Biochemist: The target is a WYL domain-containing protein from an unclassified Nitrososphaerota, or possibly one domain of it: MNTSIIRNAIANKEVIEFTYQGYPRVAEPHVYGIKAGKRKILVYQIGGLTSSGKIPDWRLVNIDEISGLRVIKDQKFAGPREYHEANYKDWDTVIASAK

The binder is a nanobody, numbered sequentially along its chain, and it starts as: EVQLLESGGGLVQAGDSLRLSCAASGRTFSIVYMGWFRQAPGKEREFVAAIDWSDGSTYYADSVKGRFTISRDNAKNTVYLQMNSLKPEDTAIYYCAAWARVRPKVTGGRIQQVYWGQGTQVTVSS

The predicted pose of the binder on its target:
Amino acid sequence: MNTSIIRNAIANKEVIEFTYQGYPRVAEPHVYGIKAGKRKILVYQIGGLTSSGKIPDWRLVNIDEISGLRVIKDQKFAGPREYHEANYKDWDTVIASAK
Amino acid sequence: EVQLLESGGGLVQAGDSLRLSCAASGRTFSIVYMGWFRQAPGKEREFVAAIDWSDGSTYYADSVKGRFTISRDNAKNTVYLQMNSLKPEDTAIYYCAAWARVRPKVTGGRIQQVYWGQGTQVTVSS
Repeated sequence: MNTSIIRNAIANKEVIEFTYQGYPRVAEPHVYGIKAGKRKILVYQIGGLTSSGKIPDWRLVNIDEISGLRVIKDQKFAGPREYHEANYKDWDTVIASAK
Repeated sequence: EVQLLESGGGLVQAGDSLRLSCAASGRTFSIVYMGWFRQAPGKEREFVAAIDWSDGSTYYADSVKGRFTISRDNAKNTVYLQMNSLKPEDTAIYYCAAWARVRPKVTGGRIQQVYWGQGTQVTVSS
């Protein structure tokens, strides 16, 4: 997994595409770090598919389960969104966060 | 907006086949995926199958892989769900779904919204 792509997308507020748990995802990457001992990214999923059909919604994603990661260069987001505090709480380490 | 009209539900026996259809109208150029969810009594709505409108790629829930096939007719903006080897646990209301861009020509975000059909009942008796 090339984490520099994730860190740069967060810093530049670029939307990413990836496959996770068998579903294609289009999402805003908001926080990357270590949570409960695992490398995770908090994303706001704005497109693709999910088992529930709830889009848009927040997803906490294990980076080790991501495949096909790409940045959509001409698609940016405004920055932090109002979120449930639990999504940002109890990170072991925050490596990158959208500002 | 996108409007969806489902058909093809009914009562069948375990082991039978059934074909569902869903026709889309309205802003069909904005469709990214089309497919199906289902909801059994007392359960949450769950994903069944979808087709990527641009390249024809298909996605299936594990519970239906090998038994159900999604296909499309581009000229009619219609998807079909061929359901083979039906089981009583397939009993549910089946909802057509379309994932469409809210404003498909806006540069920047690819925000999608899911549009739902009215649902069609599939009942599989033993």

Where do they meet?

Structural biologist: Mainly along the target's stretch from I46 to G53, which runs from a strand into a loop. The binder's Y33, A50, Y59 and W99 gather around target L49, with both tyrosines also reaching target P24. In the binder's framework, F37 lies against target S52 and G53, while F47 touches target Y23 and forms a backbone hydrogen bond with target S51. From CDR3, I111 and Q112 meet the target around I46. All structures and changes in binding here are computed, with none of them measured.

Biochemist: The first trial is Q112W, in CDR3. How does it compare with the start?

Structural biologist: Predicted affinity is lower. Q112 pairs backbone to backbone with target I46, rests on G47 and hydrogen-bonds to the backbone of G48. Tryptophan touches target V26, I46 and G47 but makes neither bond, and the pose shifts. Binder W99 picks up a bond to G48, which apparently does not compensate. The start remains the incumbent, our best design so far.

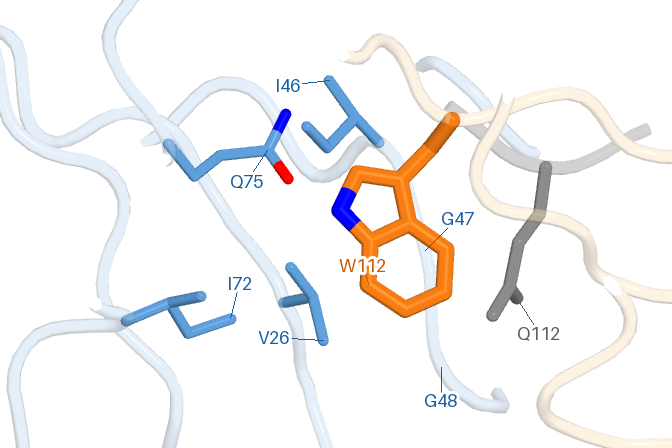
Q112W near target V26, I46, G47 and G48, with the old side chain gray, the new one orange and target residues blue. Throughout, dashed lines are the polar contacts of just the one model drawn; the text goes by what most predictions agree on, which may be fewer bonds.

Biochemist: What about Y33R, in CDR1?

Structural biologist: The nanobody is far less likely to bind, by the model. The tyrosine lies against target P24, G48 and L49, whereas the arginine variant cannot be placed reliably. A flexible, charged chain is probably a poor substitute for a ring on that largely nonpolar patch.

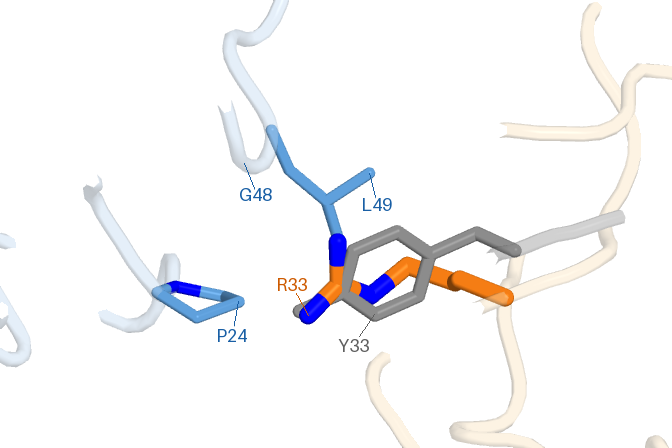
Y33R with target P24, G48 and L49.

Biochemist: And Q112S?

Structural biologist: Predicted affinity falls sharply. Glutamine's contacts with target I46, G47 and G48 give way to an uncertain pose. Serine can hydrogen-bond too, but it may be too short to lie along G47 and reach G48.

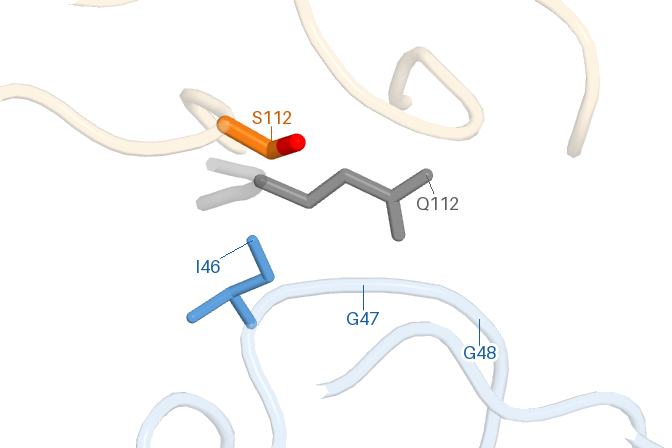
Q112S with target I46, G47 and G48.

Biochemist: How does Y33L fare?

Structural biologist: It is much less likely to bind, by the model, and again no dependable pose emerges. Leucine is hydrophobic, so greasiness alone seems insufficient. Covering target P24 and L49 together may take tyrosine's broad, flat ring.

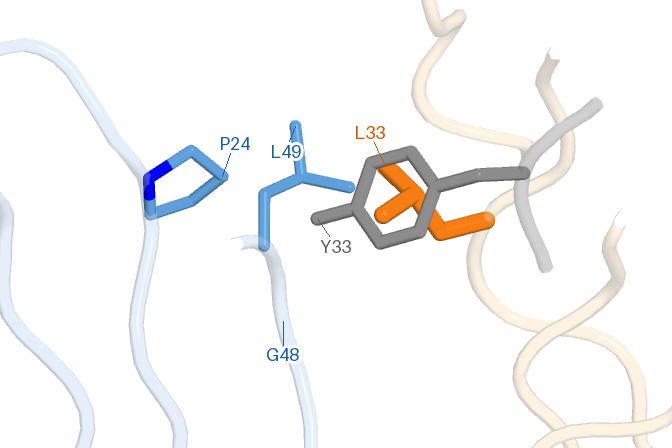
Y33L with target P24, G48 and L49.

Biochemist: What does D55N do, in CDR2?

Structural biologist: It gives higher predicted affinity and becomes the incumbent. Neither aspartate nor asparagine keeps a steady contact with the target. Elsewhere, binder W99 gains a hydrogen bond to the backbone of target G48 and binder V114 settles against target I55, while binder Y33 loses touch with G48. Removing the charge may act indirectly, but the contacts do not show how.

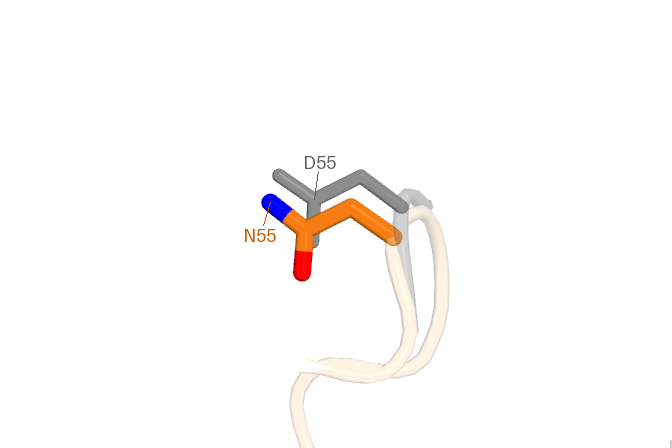
D55N, with no target residue close enough to be drawn.

Biochemist: With N55 in place, what about Y59W, also in CDR2?

Structural biologist: Predicted affinity is essentially unchanged, so the incumbent keeps its tyrosine. Both rings rest on target P24 and L49, and tryptophan adds a hydrogen bond to the backbone of target G22. An extra bond need not pay, perhaps because its partners must give up water to form it.

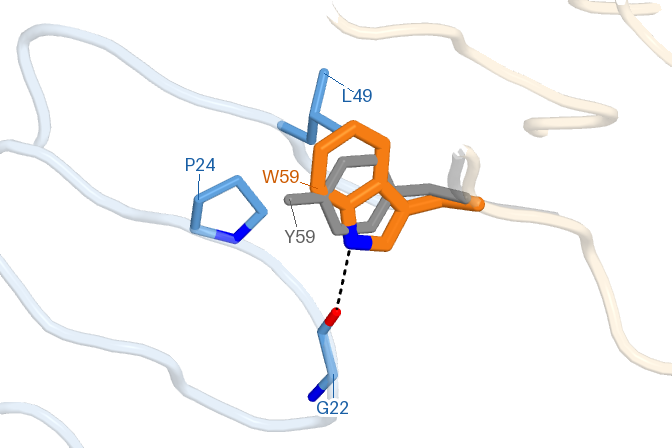
Y59W with target G22, P24 and L49.

Biochemist: What happens with G108S, in CDR3?

Structural biologist: By the model, binding becomes far less likely. The glycine only grazes target Q75, and serine has no lasting contact. Binder V114 loses target I55, though binder Y33 regains target G48. These small changes hardly explain so large a drop. Glycine may permit a backbone shape that CDR3 needs.

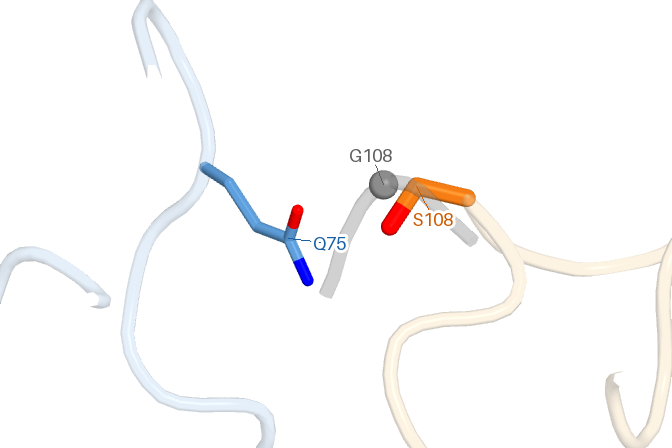
G108S with target Q75.

Biochemist: And P104D, in the same loop?

Structural biologist: Predicted affinity is higher, and this mutation joins D55N in the incumbent. Proline has no steady partner on the target, but aspartate forms a salt bridge with target R81. That attraction seems to outweigh both the nearby negative charge of target E28 and the loss of binder R110's packing against target Q75.

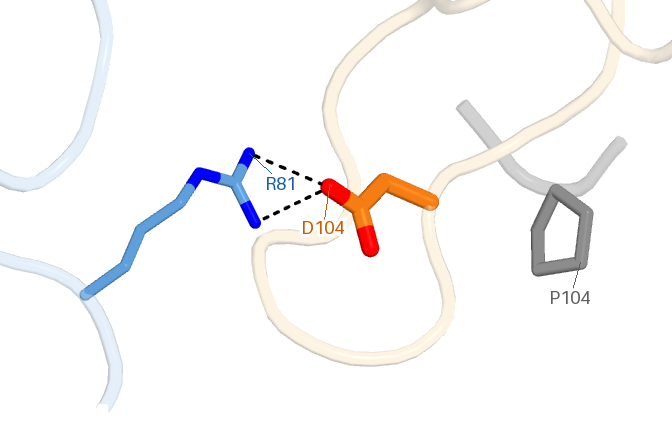
P104D with target R81, the old binder laid onto the new pose.

Biochemist: What if that aspartate becomes alanine, D104A?

Structural biologist: The variant is less likely to bind than the incumbent, by the model. Alanine escapes the like charge of target E28, but it gives up the salt bridge to R81 and finds no other partner. That suggests aspartate contributes something beyond simply replacing proline.

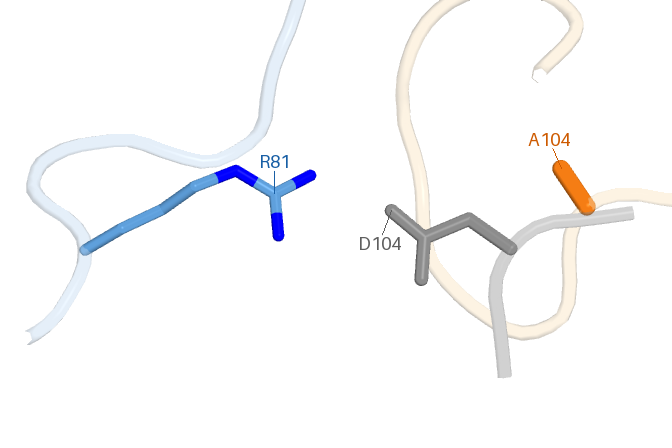
D104A with target R81.

Biochemist: How about V114T, toward the end of CDR3?

Structural biologist: That lowers predicted affinity. Valine sits against target I55. Threonine is nearly the same shape, with a hydroxyl in place of a methyl, and it trades that contact for a hydrogen bond to the backbone of target G53. The nonpolar contact appears to be worth more.

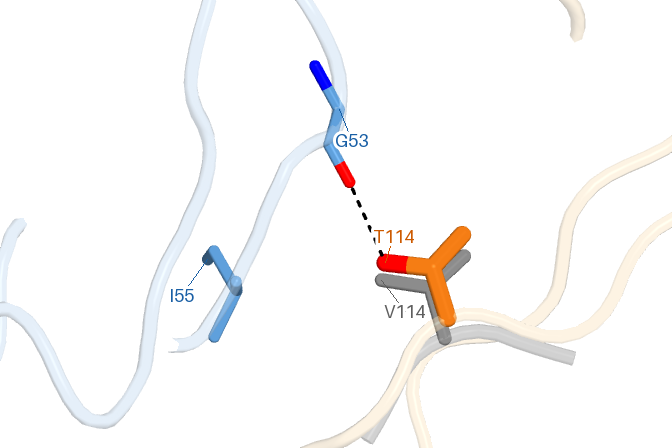
V114T with target G53 and I55.

Biochemist: What does D104Y give?

Structural biologist: Lower predicted affinity than the incumbent. Tyrosine still reaches target R81, but through a hydrogen bond instead of a salt bridge. A neutral partner presumably offers the positively charged arginine less than a carboxylate does.

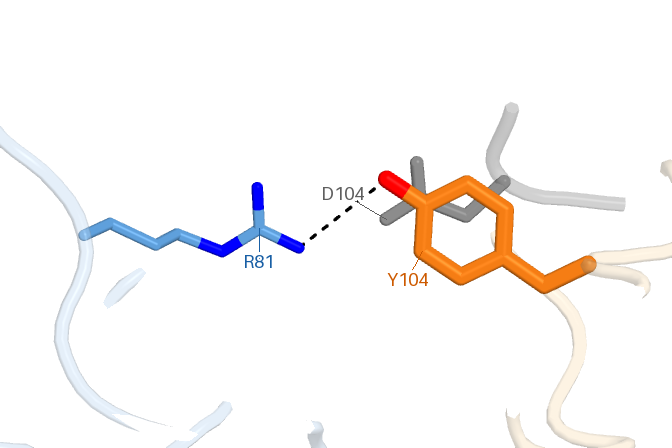
D104Y with target R81, the old binder laid onto the new pose.

Biochemist: Back in CDR1, what about Y33E?

Structural biologist: It is far less likely to bind, by the model. The incumbent's tyrosine covers target P24 and L49, while glutamate leaves the placement of the nanobody in doubt. With arginine and leucine faring similarly, the common problem looks like loss of the ring, more than any particular charge.

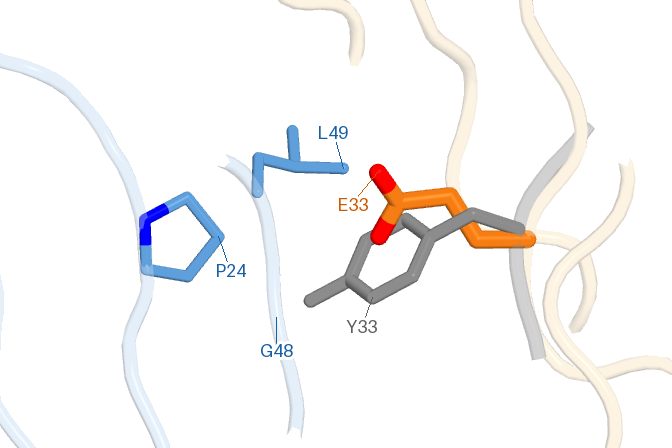
Y33E with target P24, G48 and L49, the variant laid onto the earlier design's pose.

Biochemist: And V114H?

Structural biologist: Predicted affinity drops. Histidine keeps valine's contact with target I55 and adds a hydrogen bond to the backbone of G53. However, binder Y33 loses target P24, and binder F37 loses target S52. The larger side chain may be accommodated at the expense of packing elsewhere.

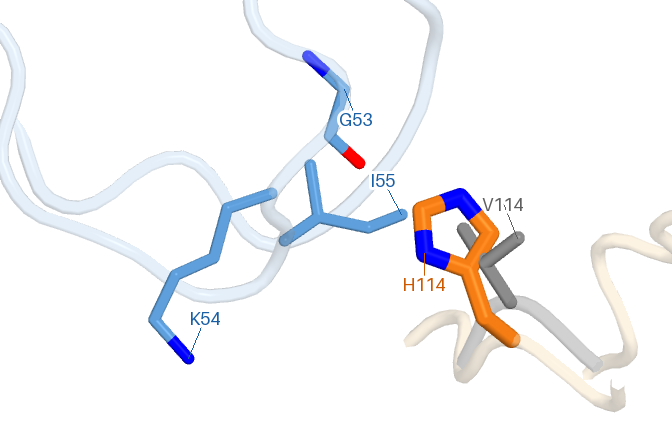
V114H with target G53, K54 and I55.

Biochemist: How does Q112H compare?

Structural biologist: The model makes it less likely to bind. Histidine reproduces glutamine's backbone pairing with target I46, its contact with G47 and its hydrogen bond to G48, so the contacts do not explain the difference. A rigid ring might make them with less favorable geometry.

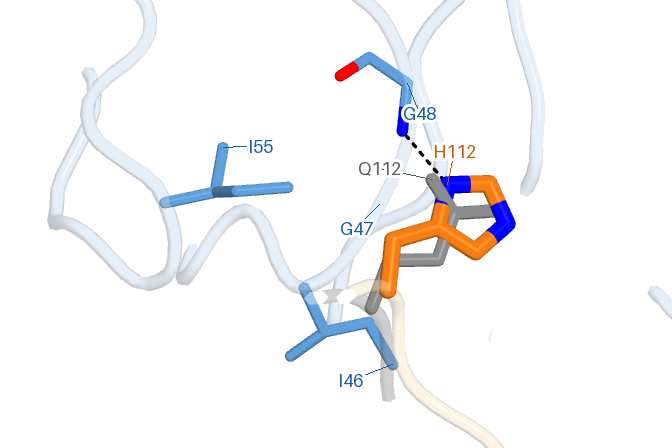
Q112H with target I46, G47, G48 and I55.

Biochemist: What is the result for Y33K?

Structural biologist: Predicted affinity is much lower. Lysine still touches target L49, but tyrosine's contact with P24 is gone, as is a backbone hydrogen bond from binder R110 to target Q75. This fits the idea that a ring spans the patch better than a slender chain.

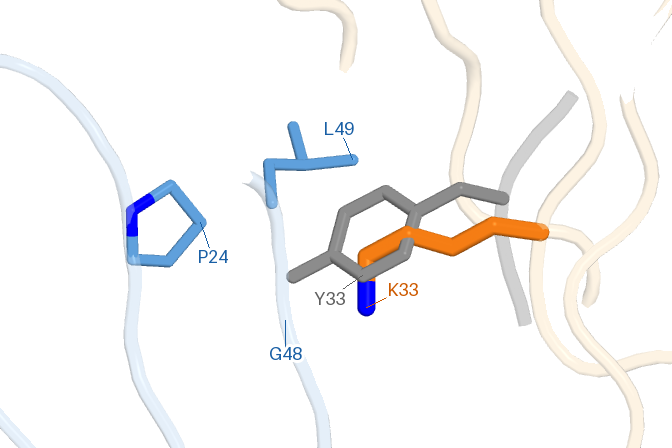
Y33K with target P24, G48 and L49.

Biochemist: What about V114F?

Structural biologist: Here the nanobody is much less likely to bind, by the model. Phenylalanine touches target G53 as well as valine's partner I55, but binder F37 loses target S52, just as with histidine. Taken with threonine, this suggests that the position needs to be both compact and nonpolar.

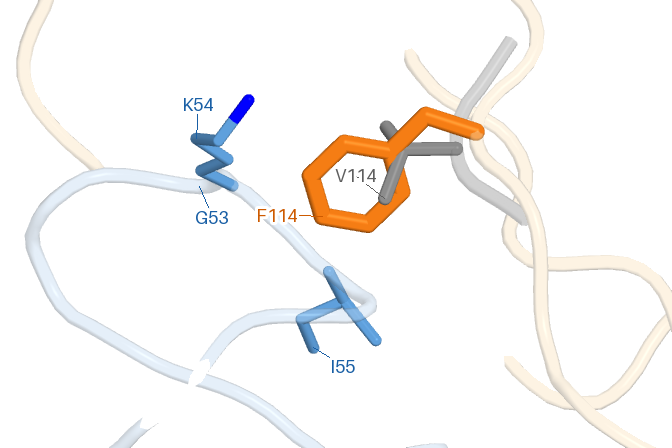
V114F with target G53, K54 and I55.

Biochemist: And D104G?

Structural biologist: Predicted affinity is lower. Glycine makes no stable contact, so the salt bridge to target R81 disappears, and binder R110 also loses its backbone bond to target Q75. As with alanine and tyrosine, the missing negative charge is the likeliest cause.

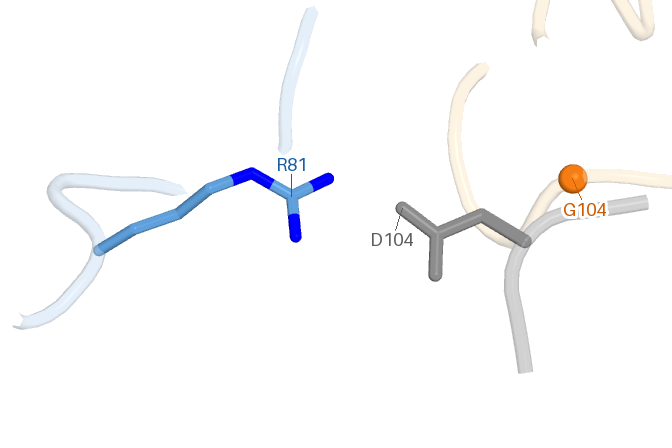
D104G with target R81.

Biochemist: Which design comes out best overall?

Structural biologist: The one carrying D55N and P104D. Its predicted affinity is far higher than that of the start, and its interface is modelled with confidence. Its sequence is: EVQLLESGGGLVQAGDSLRLSCAASGRTFSIVYMGWFRQAPGKEREFVAAIDWSNGSTYYADSVKGRFTISRDNAKNTVYLQMNSLKPEDTAIYYCAAWARVRDKVTGGRIQQVYWGQGTQVTVSS

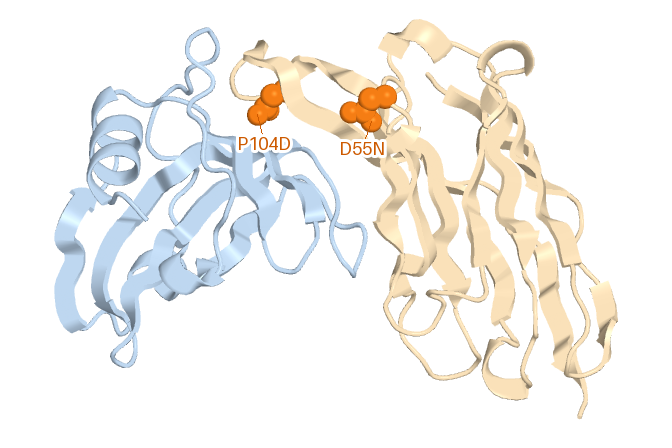
The whole final complex, with the target pale blue, the binder pale orange and the side chains that differ from the start as orange spheres.

Biochemist: So what does this target want from a binder?

Structural biologist: The predictions favor aromatic cover over target P24 and L49, with tyrosine at binder position 33 and either tyrosine or tryptophan at 59. Binder F37, F47, A50, W99 and I111 supply further packing, though no trial varies them. Along the target's backbone from I46 to G48, glutamine at binder position 112 does best of those tried. Target I55 suits a small nonpolar side chain such as the binder's V114, and target R81 suits an aspartate at binder position 104. The predictions also prefer glycine to serine at binder position 108 and asparagine to aspartate at 55, for less clear reasons.

They argue against replacing the binder's Y33 with a charged or aliphatic residue, shortening or enlarging Q112, adding bulk or polarity at 114, or removing the charge at 104. A new hydrogen bond is no guarantee of higher predicted affinity, especially when existing packing is lost along with it.